# A nanobody against a Pandoraea Knr4/Smi1-like protein

The starting design is a 114-residue nanobody that sits against its target, a Knr4/Smi1-like domain-containing protein from Pandoraea, mainly through CDR2, with help from CDR3 and the framework. Nothing here is measured in a lab: the structures are predicted, and every effect is judged by computation.

Target sequence: MANIDWTSYGIAQGESASEDAIAALEQRLGYPLPPAYVDLARFCNGASPEISEFRVADFATCISDFFEISTTPDLFTVLWYLRPQAMNLPSQFVPIARDPIGGMILLNYETIPPTVEFLDQATGKIHFVSSSFESFVTNWHE

Starting nanobody: QVQLQESGGGLVQAGGSLRLSCAASGSNIKNNAMGWYRQAPGKQREFVAISYRRIRREAGSVKGRFTISRDNAKNTVYLQMNSLEPEDTAVYYCNVELKRINYWGQGTQVTVSA

Folding the sequences together gives this model.
């Protein structure tokens, strides 16, 4: 795994997600989380990158913030958005972040490792973005 | 707390243009997402346009006709609406998100006659 310099994306070190919270989420999902995603959560739980623009089909968007990895399903945690009443997504999808208008960045566990996909809130469509979380991050620009 | 004031709505014939303004007061919003939503009678509020950092995005139904812009010195966001159609008739709301709280303006009516 390449060593990602999170500060180069304008992410300052913050509160680390606890190892118990990471383990509990993986157990809840039945899948391992991508190593780069776990590394980000350890560096800054709930990070808000300054540089995170990416392409989605015919438009660009960015990350407003990542959801926190926590043992409690509070608003803006991964567990909150896994609840059927919050998102009602097929079980292979794991919401991990949002864009500025409420679109969702998803891990899609139809494959392992999961692909990164984007739920466009405006249309309800899900778009492929990247083959892995690490590739997703390394393609962030501007 | 932030307060949002929309202006620029009105009645216009199809094919016409309007420019909406949303002035923010009570907080500097230059580093925050600001956008436009609209709600027609009997419909849910829908996304129209967003401005955040270098991202400017308009909804597919208005792309090419509407343009969002921002003047940070005036703490104001704009929506230039060209080639208006009767289907654009709605109340247009300005929105900003600060510290994960969404603030809304009172709305401004846009009516497009055939």
């Amino acid at each position: 795994m390449a060593n990602i310099d999170w500060t180069s994306y304008g992410i300052a070190q913050g509160e680390s997600a606890s190892e118990d919270a990471i383990a509990a989420l993986e157990q809840r999902l039945g899948y391992p989380l991508p190593p780069a995603y776990v590394d980000l959560a350890r560096f800054c739980n709930g990070a808000s990158p300054e540089i995170s623009e990416f392409r989605v089909a015919d438009f660009a968007t960015c990350i407003s913030d990542f959801f926190e990895i926590s043992t409690t399903p509070d608003l803006f945690t991964v567990l909150w958005y896994l609840r059927p009443q919050a998102m009602n997504l097929p079980s292979q999808f794991v919401p991990i972040a949002r864009d500025p208008i409420g679109g969702m960045i998803l891990l899609n566990y139809e494959t392992i490792p999961p692909t990164v996909e984007f739920l466009d809130q405006a249309t309800g469509k899900i778009h492929f973005v990247s083959s892995s979380f690490e590739s997703f991050v390394t393609n962030w620009h501007e | 707390q932030v307060q949002l004031q929309e202006s620029g709505g009105g009645l216009v014939q199809a094919g016409g243009s309007l420019r909406l303004s949303c002035a923010a007061s009570g907080s500097n919003i230059k580093n925050n997402a600001m956008g436009w939503y609209r709600q027609a009678p009997g419909k849910q509020r829908e996304f129209v346009a967003i401005s955040y950092r270098r991202i400017r995005r308009e909804a597919g139904s208005v792309k090419g006709r509407f343009t969002i812009s921002r003047d940070n010195a005036k703490n104001t966001v704009y929506l230039q609406m060209n080639s208006l159609e009767p289907e654009d008739t709605a109340v247009y709301y300005c929105n900003v998100e600060l510290k994960r709280i969404n603030y809304w303006g009172q709305g401004t009516q846009v009516t497009v006659s055939a």

Numbering runs sequentially along each chain, not by an antibody scheme. Binder F47, I50 and Y52 gather around the target loop bearing P100 and I101, while binder I55 and R57 lie along the target strand from F59 to T61. Binder R53 and R54 reach nearby loops, and CDR3 meets a charged pair, target D65 and R98.

## The CDR2 face and the CDR3 charges

Round 1 tries R53M in CDR2, where the arginine hydrogen-bonds to the backbone of target P49 and rests against E50. The modelled interface deteriorates. Methionine only grazes target E50, and its side chain cannot donate a hydrogen bond, which probably explains the loss.

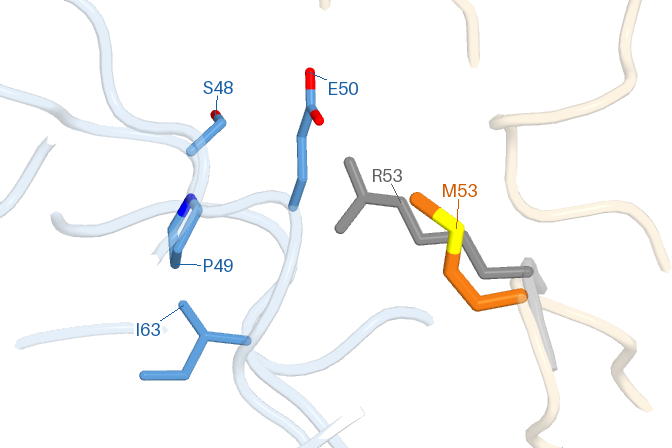
R53M beside target S48, P49 and E50, with the old side chain gray, the new one orange and target residues blue. These views use one predicted model apiece and draw its polar contacts as dashes; a bond that most other predictions lack is treated as absent in the text.

Round 2 pairs A33S in CDR1 with E97L in CDR3. The alanine just brushes target P100, and the glutamate forms a salt bridge with target R98. Together they are expected to reduce affinity sharply. The nanobody can no longer be placed with confidence. Losing the charge partner of target R98 is a plausible cause, although the serine may contribute.

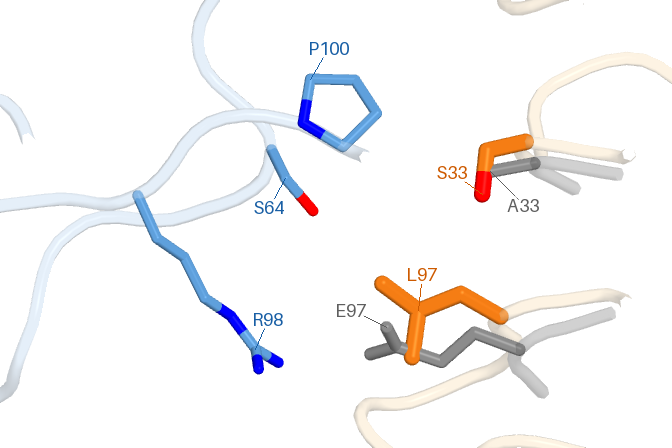
E97L and A33S near target S64, R98 and P100.

Round 3 makes I50T and Y52Q, replacing an isoleucine that touches target I101 and a tyrosine that lies against target C62 and P100. The modelled interface deteriorates badly, and no reliable binding mode emerges. Both replacements are smaller and more polar, so the pair likely strips nonpolar cover from this patch.

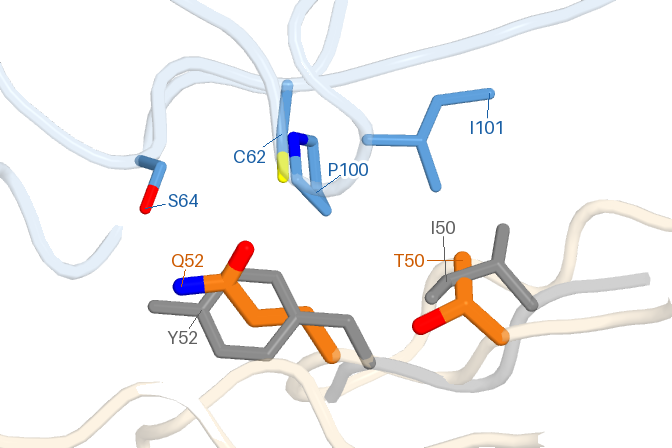
Y52Q and I50T with target C62, S64, P100 and I101.

Round 4 combines R57G and R100F. Binder R57 leans on target F59 and pairs with D120; binder R100 pairs with target D65, touches F76 and sits near the like charge of R98. A large reduction in affinity is expected, and the pose becomes uncertain. Two salt-bridging side chains go at once, so the cost cannot be assigned to either.

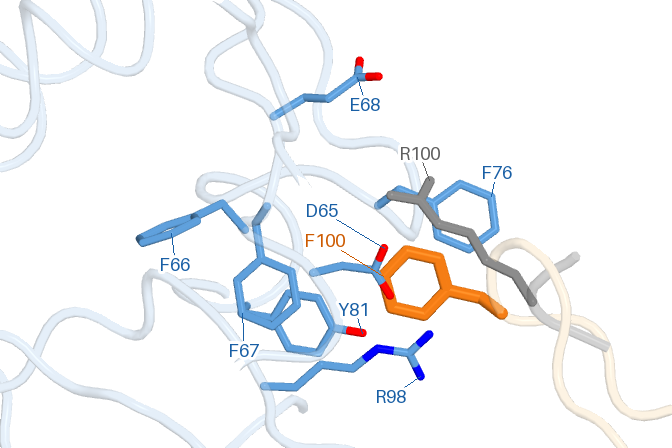
R100F among target D65, F67, F76 and R98.

Round 5 makes R57K alone, at the same contact with target F59 and D120. This is expected to reduce affinity greatly, and there is no dependable pose to inspect. Lysine keeps the positive charge, so the position seems to need something more from arginine, perhaps its reach or its flat guanidinium group.

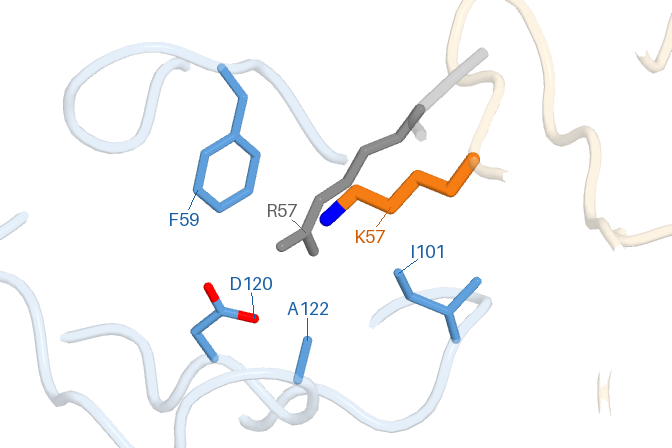
R57K alongside target F59, I101, D120 and A122.

Round 6 introduces I55T, where the isoleucine nestles against target E53, A60, T61 and C62. The modelled interface improves, and this becomes the running best. Threonine keeps the contacts with target T61 and C62 and adds a hydrogen bond to E53, which may more than repay the lost packing against A60.

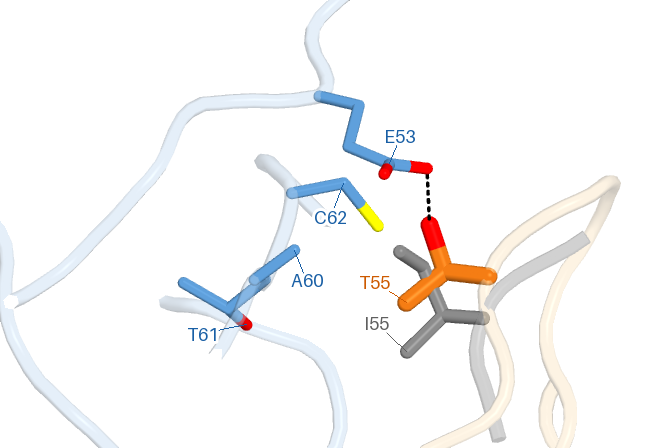
I55T against target E53, A60, T61 and C62.

## Around target D65 and R98

Round 7 puts K30R and R100Y into the T55 design. The CDR1 lysine has no persistent target contact, while the arginine bridges to target D65 and touches F76. The modelled interface deteriorates markedly. Binder R30 finds no lasting partner, and the tyrosine lies against target D65, F76 and R98. In this setting, packing may not make up for the salt bridge, though the pair leaves the cause open.

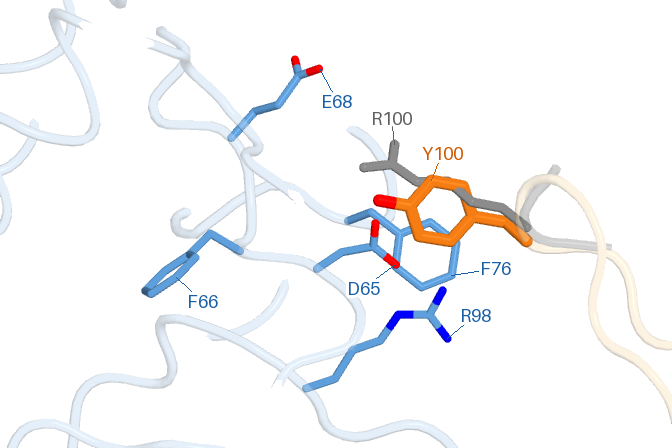
R100Y near target D65, F76 and R98.

Round 8 tests R54S with R100F. In the running best, binder R54 touches and salt-bridges target E142, and binder R100 still pairs with target D65. The combination is expected to reduce affinity. Serine makes only glancing contact with target E53 and E142, while phenylalanine settles against target D65, L75, F76 and R98. The ring's contacts apparently fall short of replacing two ion pairs.

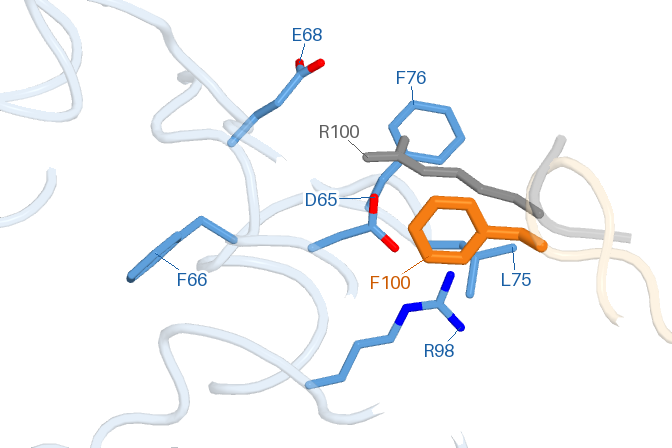
R100F with target D65, L75, F76 and R98.

Round 9 shortens an acid by one methylene with E97D. The glutamate pairs with target R98 but also lies near the negative charge of target D65. The modelled interface deteriorates. Aspartate keeps the salt bridge and is no longer close to D65, so the contacts do not explain this result.

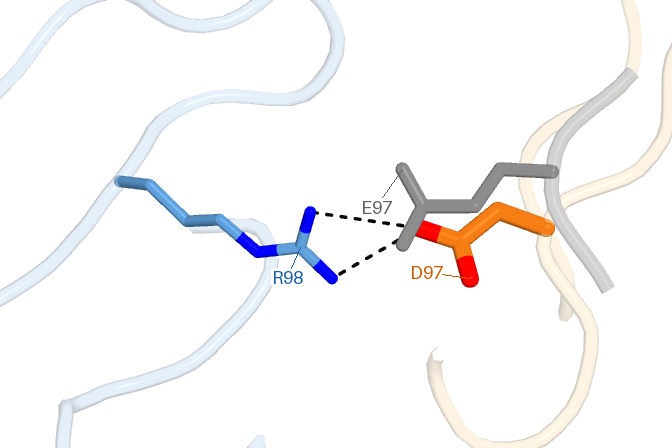
E97D opposite target R98.

Round 10 takes R100Y by itself, replacing the arginine that engages target D65 and F76. It is expected to reduce affinity, though less severely than the pair in round 7. Tyrosine again rests on target D65, F76 and R98. It removes a like-charge pairing with R98 but makes no hydrogen bond to D65 here, and leaving that acid without its partner may be the cost.

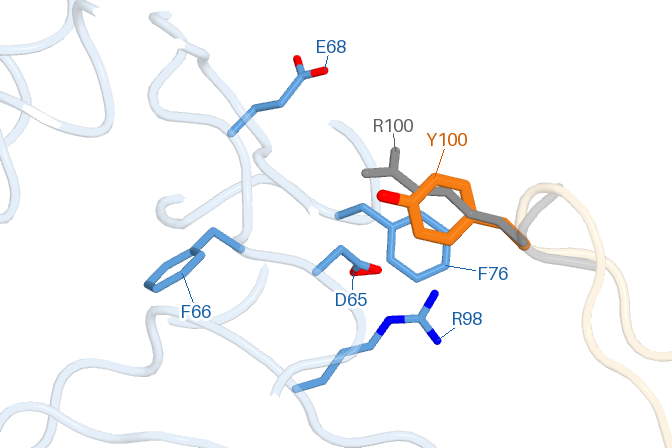
R100Y amid target D65, E68, F76 and R98.

## Along the F59 strand and its neighbouring loops

Round 11 brings R54G and R57Y, at the arginines that meet target E142 and target F59 and D120, respectively. The modelled interface deteriorates. Glycine holds no steady contact, tyrosine lies against target I101 instead, and binder T55 loses its packing on target T61 and C62. Binder R100 gains a salt bridge to target E68, but that seems too little to offset a loosened CDR2.

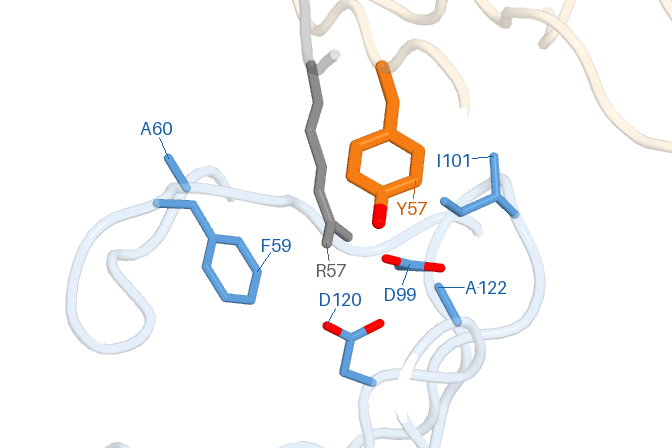
R57Y near target F59, D99, I101 and D120.

Round 12 makes E58S at a CDR2 position with no stable contact to the target. Predicted affinity is essentially unchanged, and the substitution is not kept. Serine does not engage the target either, which probably accounts for the indifference. Its binder neighbour R57 picks up a salt bridge to target D99 without evident benefit.

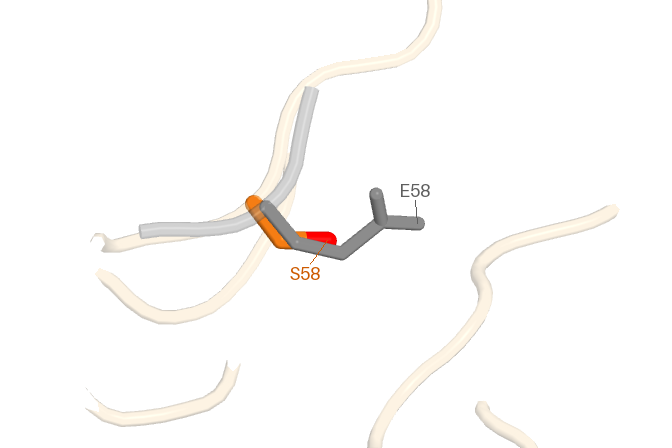
E58S, with no target residue near enough to draw.

Round 13 joins R53I to R100S. The first arginine holds the backbone of target P49 and touches E50; the second meets target D65 and F76. The modelled interface deteriorates severely, leaving no trustworthy placement. Isoleucine has no side-chain donor and serine is short and uncharged, so two separate attachment points probably weaken together.

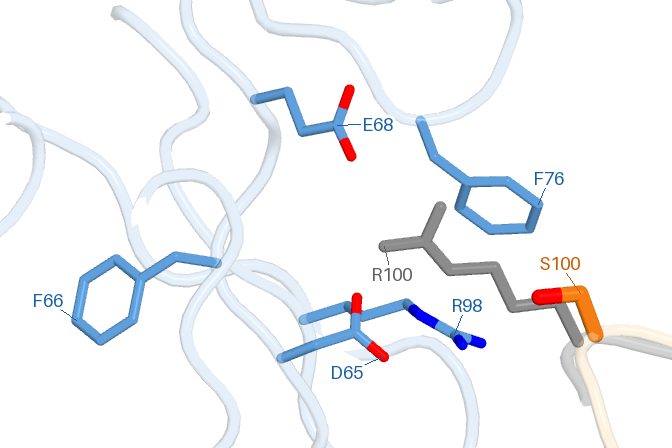
R100S, with the variant laid onto the earlier design's pose, near target D65, F76 and R98.

Round 14 couples R100S with the reversion T55I. The threonine hydrogen-bonds to target E53 and touches T61 and C62, while the arginine pairs with target D65. A steep reduction in affinity is expected, and again the pose is unresolved. Isoleucine supported an interface in the starting design, so suspicion falls on the serine, though it is not tested alone.

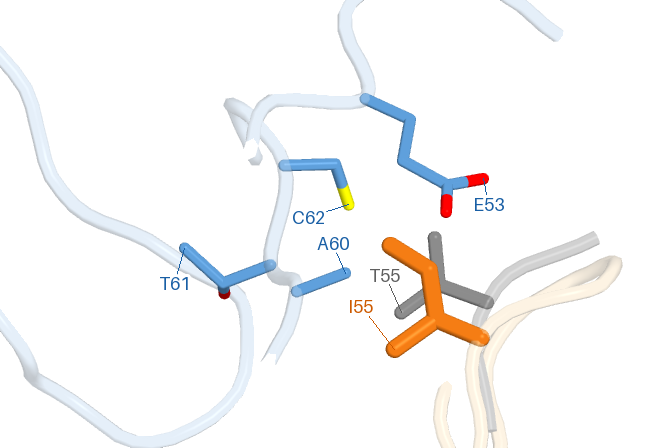
T55I beside target E53, A60, T61 and C62.

Round 15 tries T55F with K99N. The threonine contacts target E53, T61 and C62, whereas the CDR3 lysine has no regular partner. The pair is expected to enhance affinity, and both substitutions enter the running best. Phenylalanine spreads over target E53, A60, T61 and C62, and asparagine lightly brushes target F76. Binder R100 gains packing against target L75 and R98, while binder R54 loses its packing on target E142 and binder R57 its bridge to target D120. Broader cover of the strand may help, as may a resettled CDR3; the two cannot be separated.

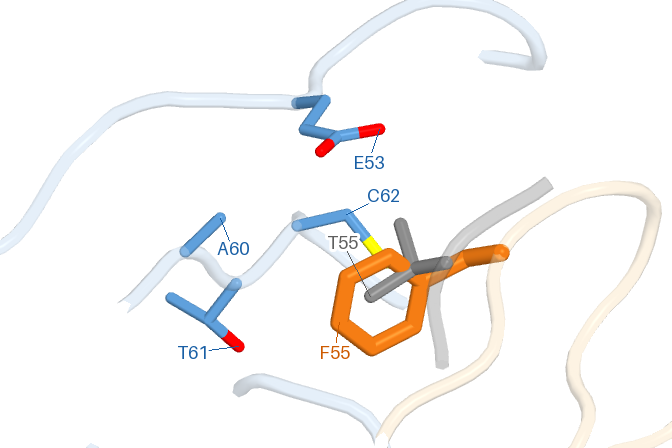
T55F against target E53, A60, T61 and C62.

## CDR1 and CDR3

Round 16 applies K30R alone to the new running best, where the lysine still has no steady hold on the target. The modelled interface stays about the same, so lysine is retained. Arginine makes no lasting contact either, suggesting that this position lies outside the working interface. The contacts leave the extra loss in round 7 unexplained.

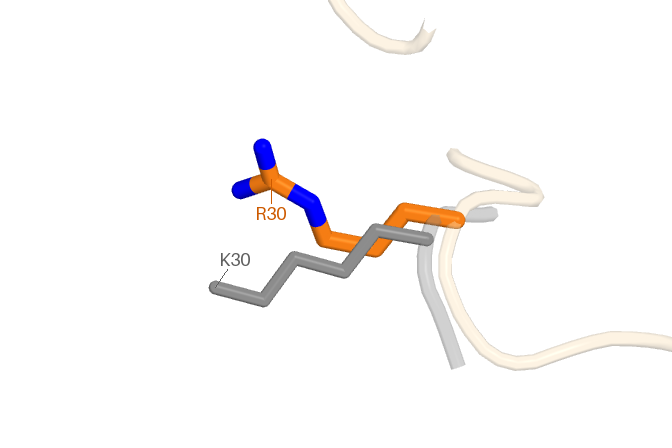
K30R, with no target residue close enough to show.

Round 17 combines E97D and R100Y. The glutamate pairs with target R98. The arginine now bridges to target D65, hydrogen-bonds to the backbone of L75 and lies against L75, F76 and the like-charged R98. The modelled interface improves, and both substitutions are carried forward. Aspartate keeps the bridge to target R98, while tyrosine hydrogen-bonds to target D65 and fits against D65, F67, L75, F76 and R98.

Each substitution was unfavorable alone in the T55 design, where tyrosine lacked both this hydrogen bond and the contact with target F67. The shorter acid may make room for the ring, or binder F55 and N99 may change how the loop approaches the target.

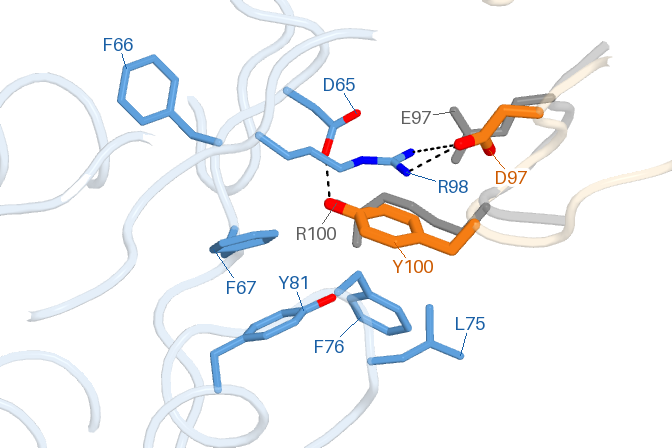
R100Y and E97D with target D65, F67, L75, F76 and R98.

## What the target wants from a binder

The best design overall comes from round 17. It carries I55F, E97D, K99N and R100Y relative to the start, a set expected to enhance affinity greatly, and its interface is predicted with confidence.

Final nanobody: QVQLQESGGGLVQAGGSLRLSCAASGSNIKNNAMGWYRQAPGKQREFVAISYRRFRREAGSVKGRFTISRDNAKNTVYLQMNSLEPEDTAVYYCNVDLNYINYWGQGTQVTVSA

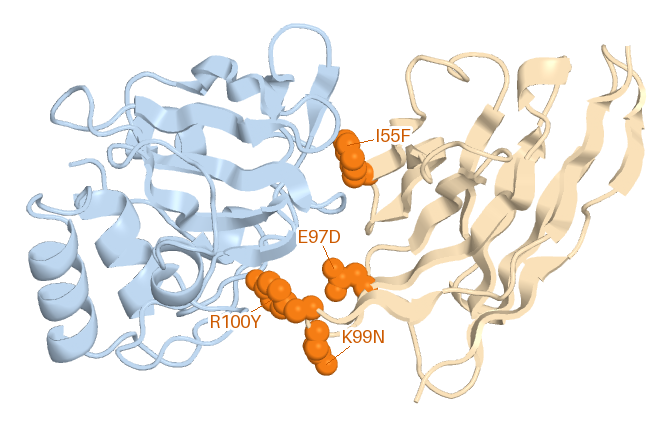
The whole final complex, with the target pale blue, the binder pale orange and side chains that differ from the start as orange spheres.

The predictions favor a nonpolar core around target P100 and I101, supplied by binder A33, F47, I50 and Y52, with Y52 also hydrogen-bonding to the backbone of target S64. Around it they favor three arginines: binder R53 for the backbone of target S48 and P49, binder R57 against target F59, and, on the weaker evidence of paired substitutions, binder R54 for target E142. At binder position 55, threonine does better than isoleucine, and phenylalanine accompanied by N99 does better still.

In CDR3, they favor an acid at 97 facing target R98, and a large side chain at 100 that both packs against target F76 and makes a polar bond to D65. Arginine does this, as does tyrosine in the company of binder D97, F55 and N99.

They disfavor methionine at binder 53 and even lysine at 57, along with combinations that make 50 and 52 smaller and more polar, remove the acid at 97, or put serine or phenylalanine at 100. The single substitutions at binder 30 and 58 offer no predicted gain. Positions 97 and 100 are best judged together and in context, since substitutions that lower predicted affinity singly can raise it jointly in another background.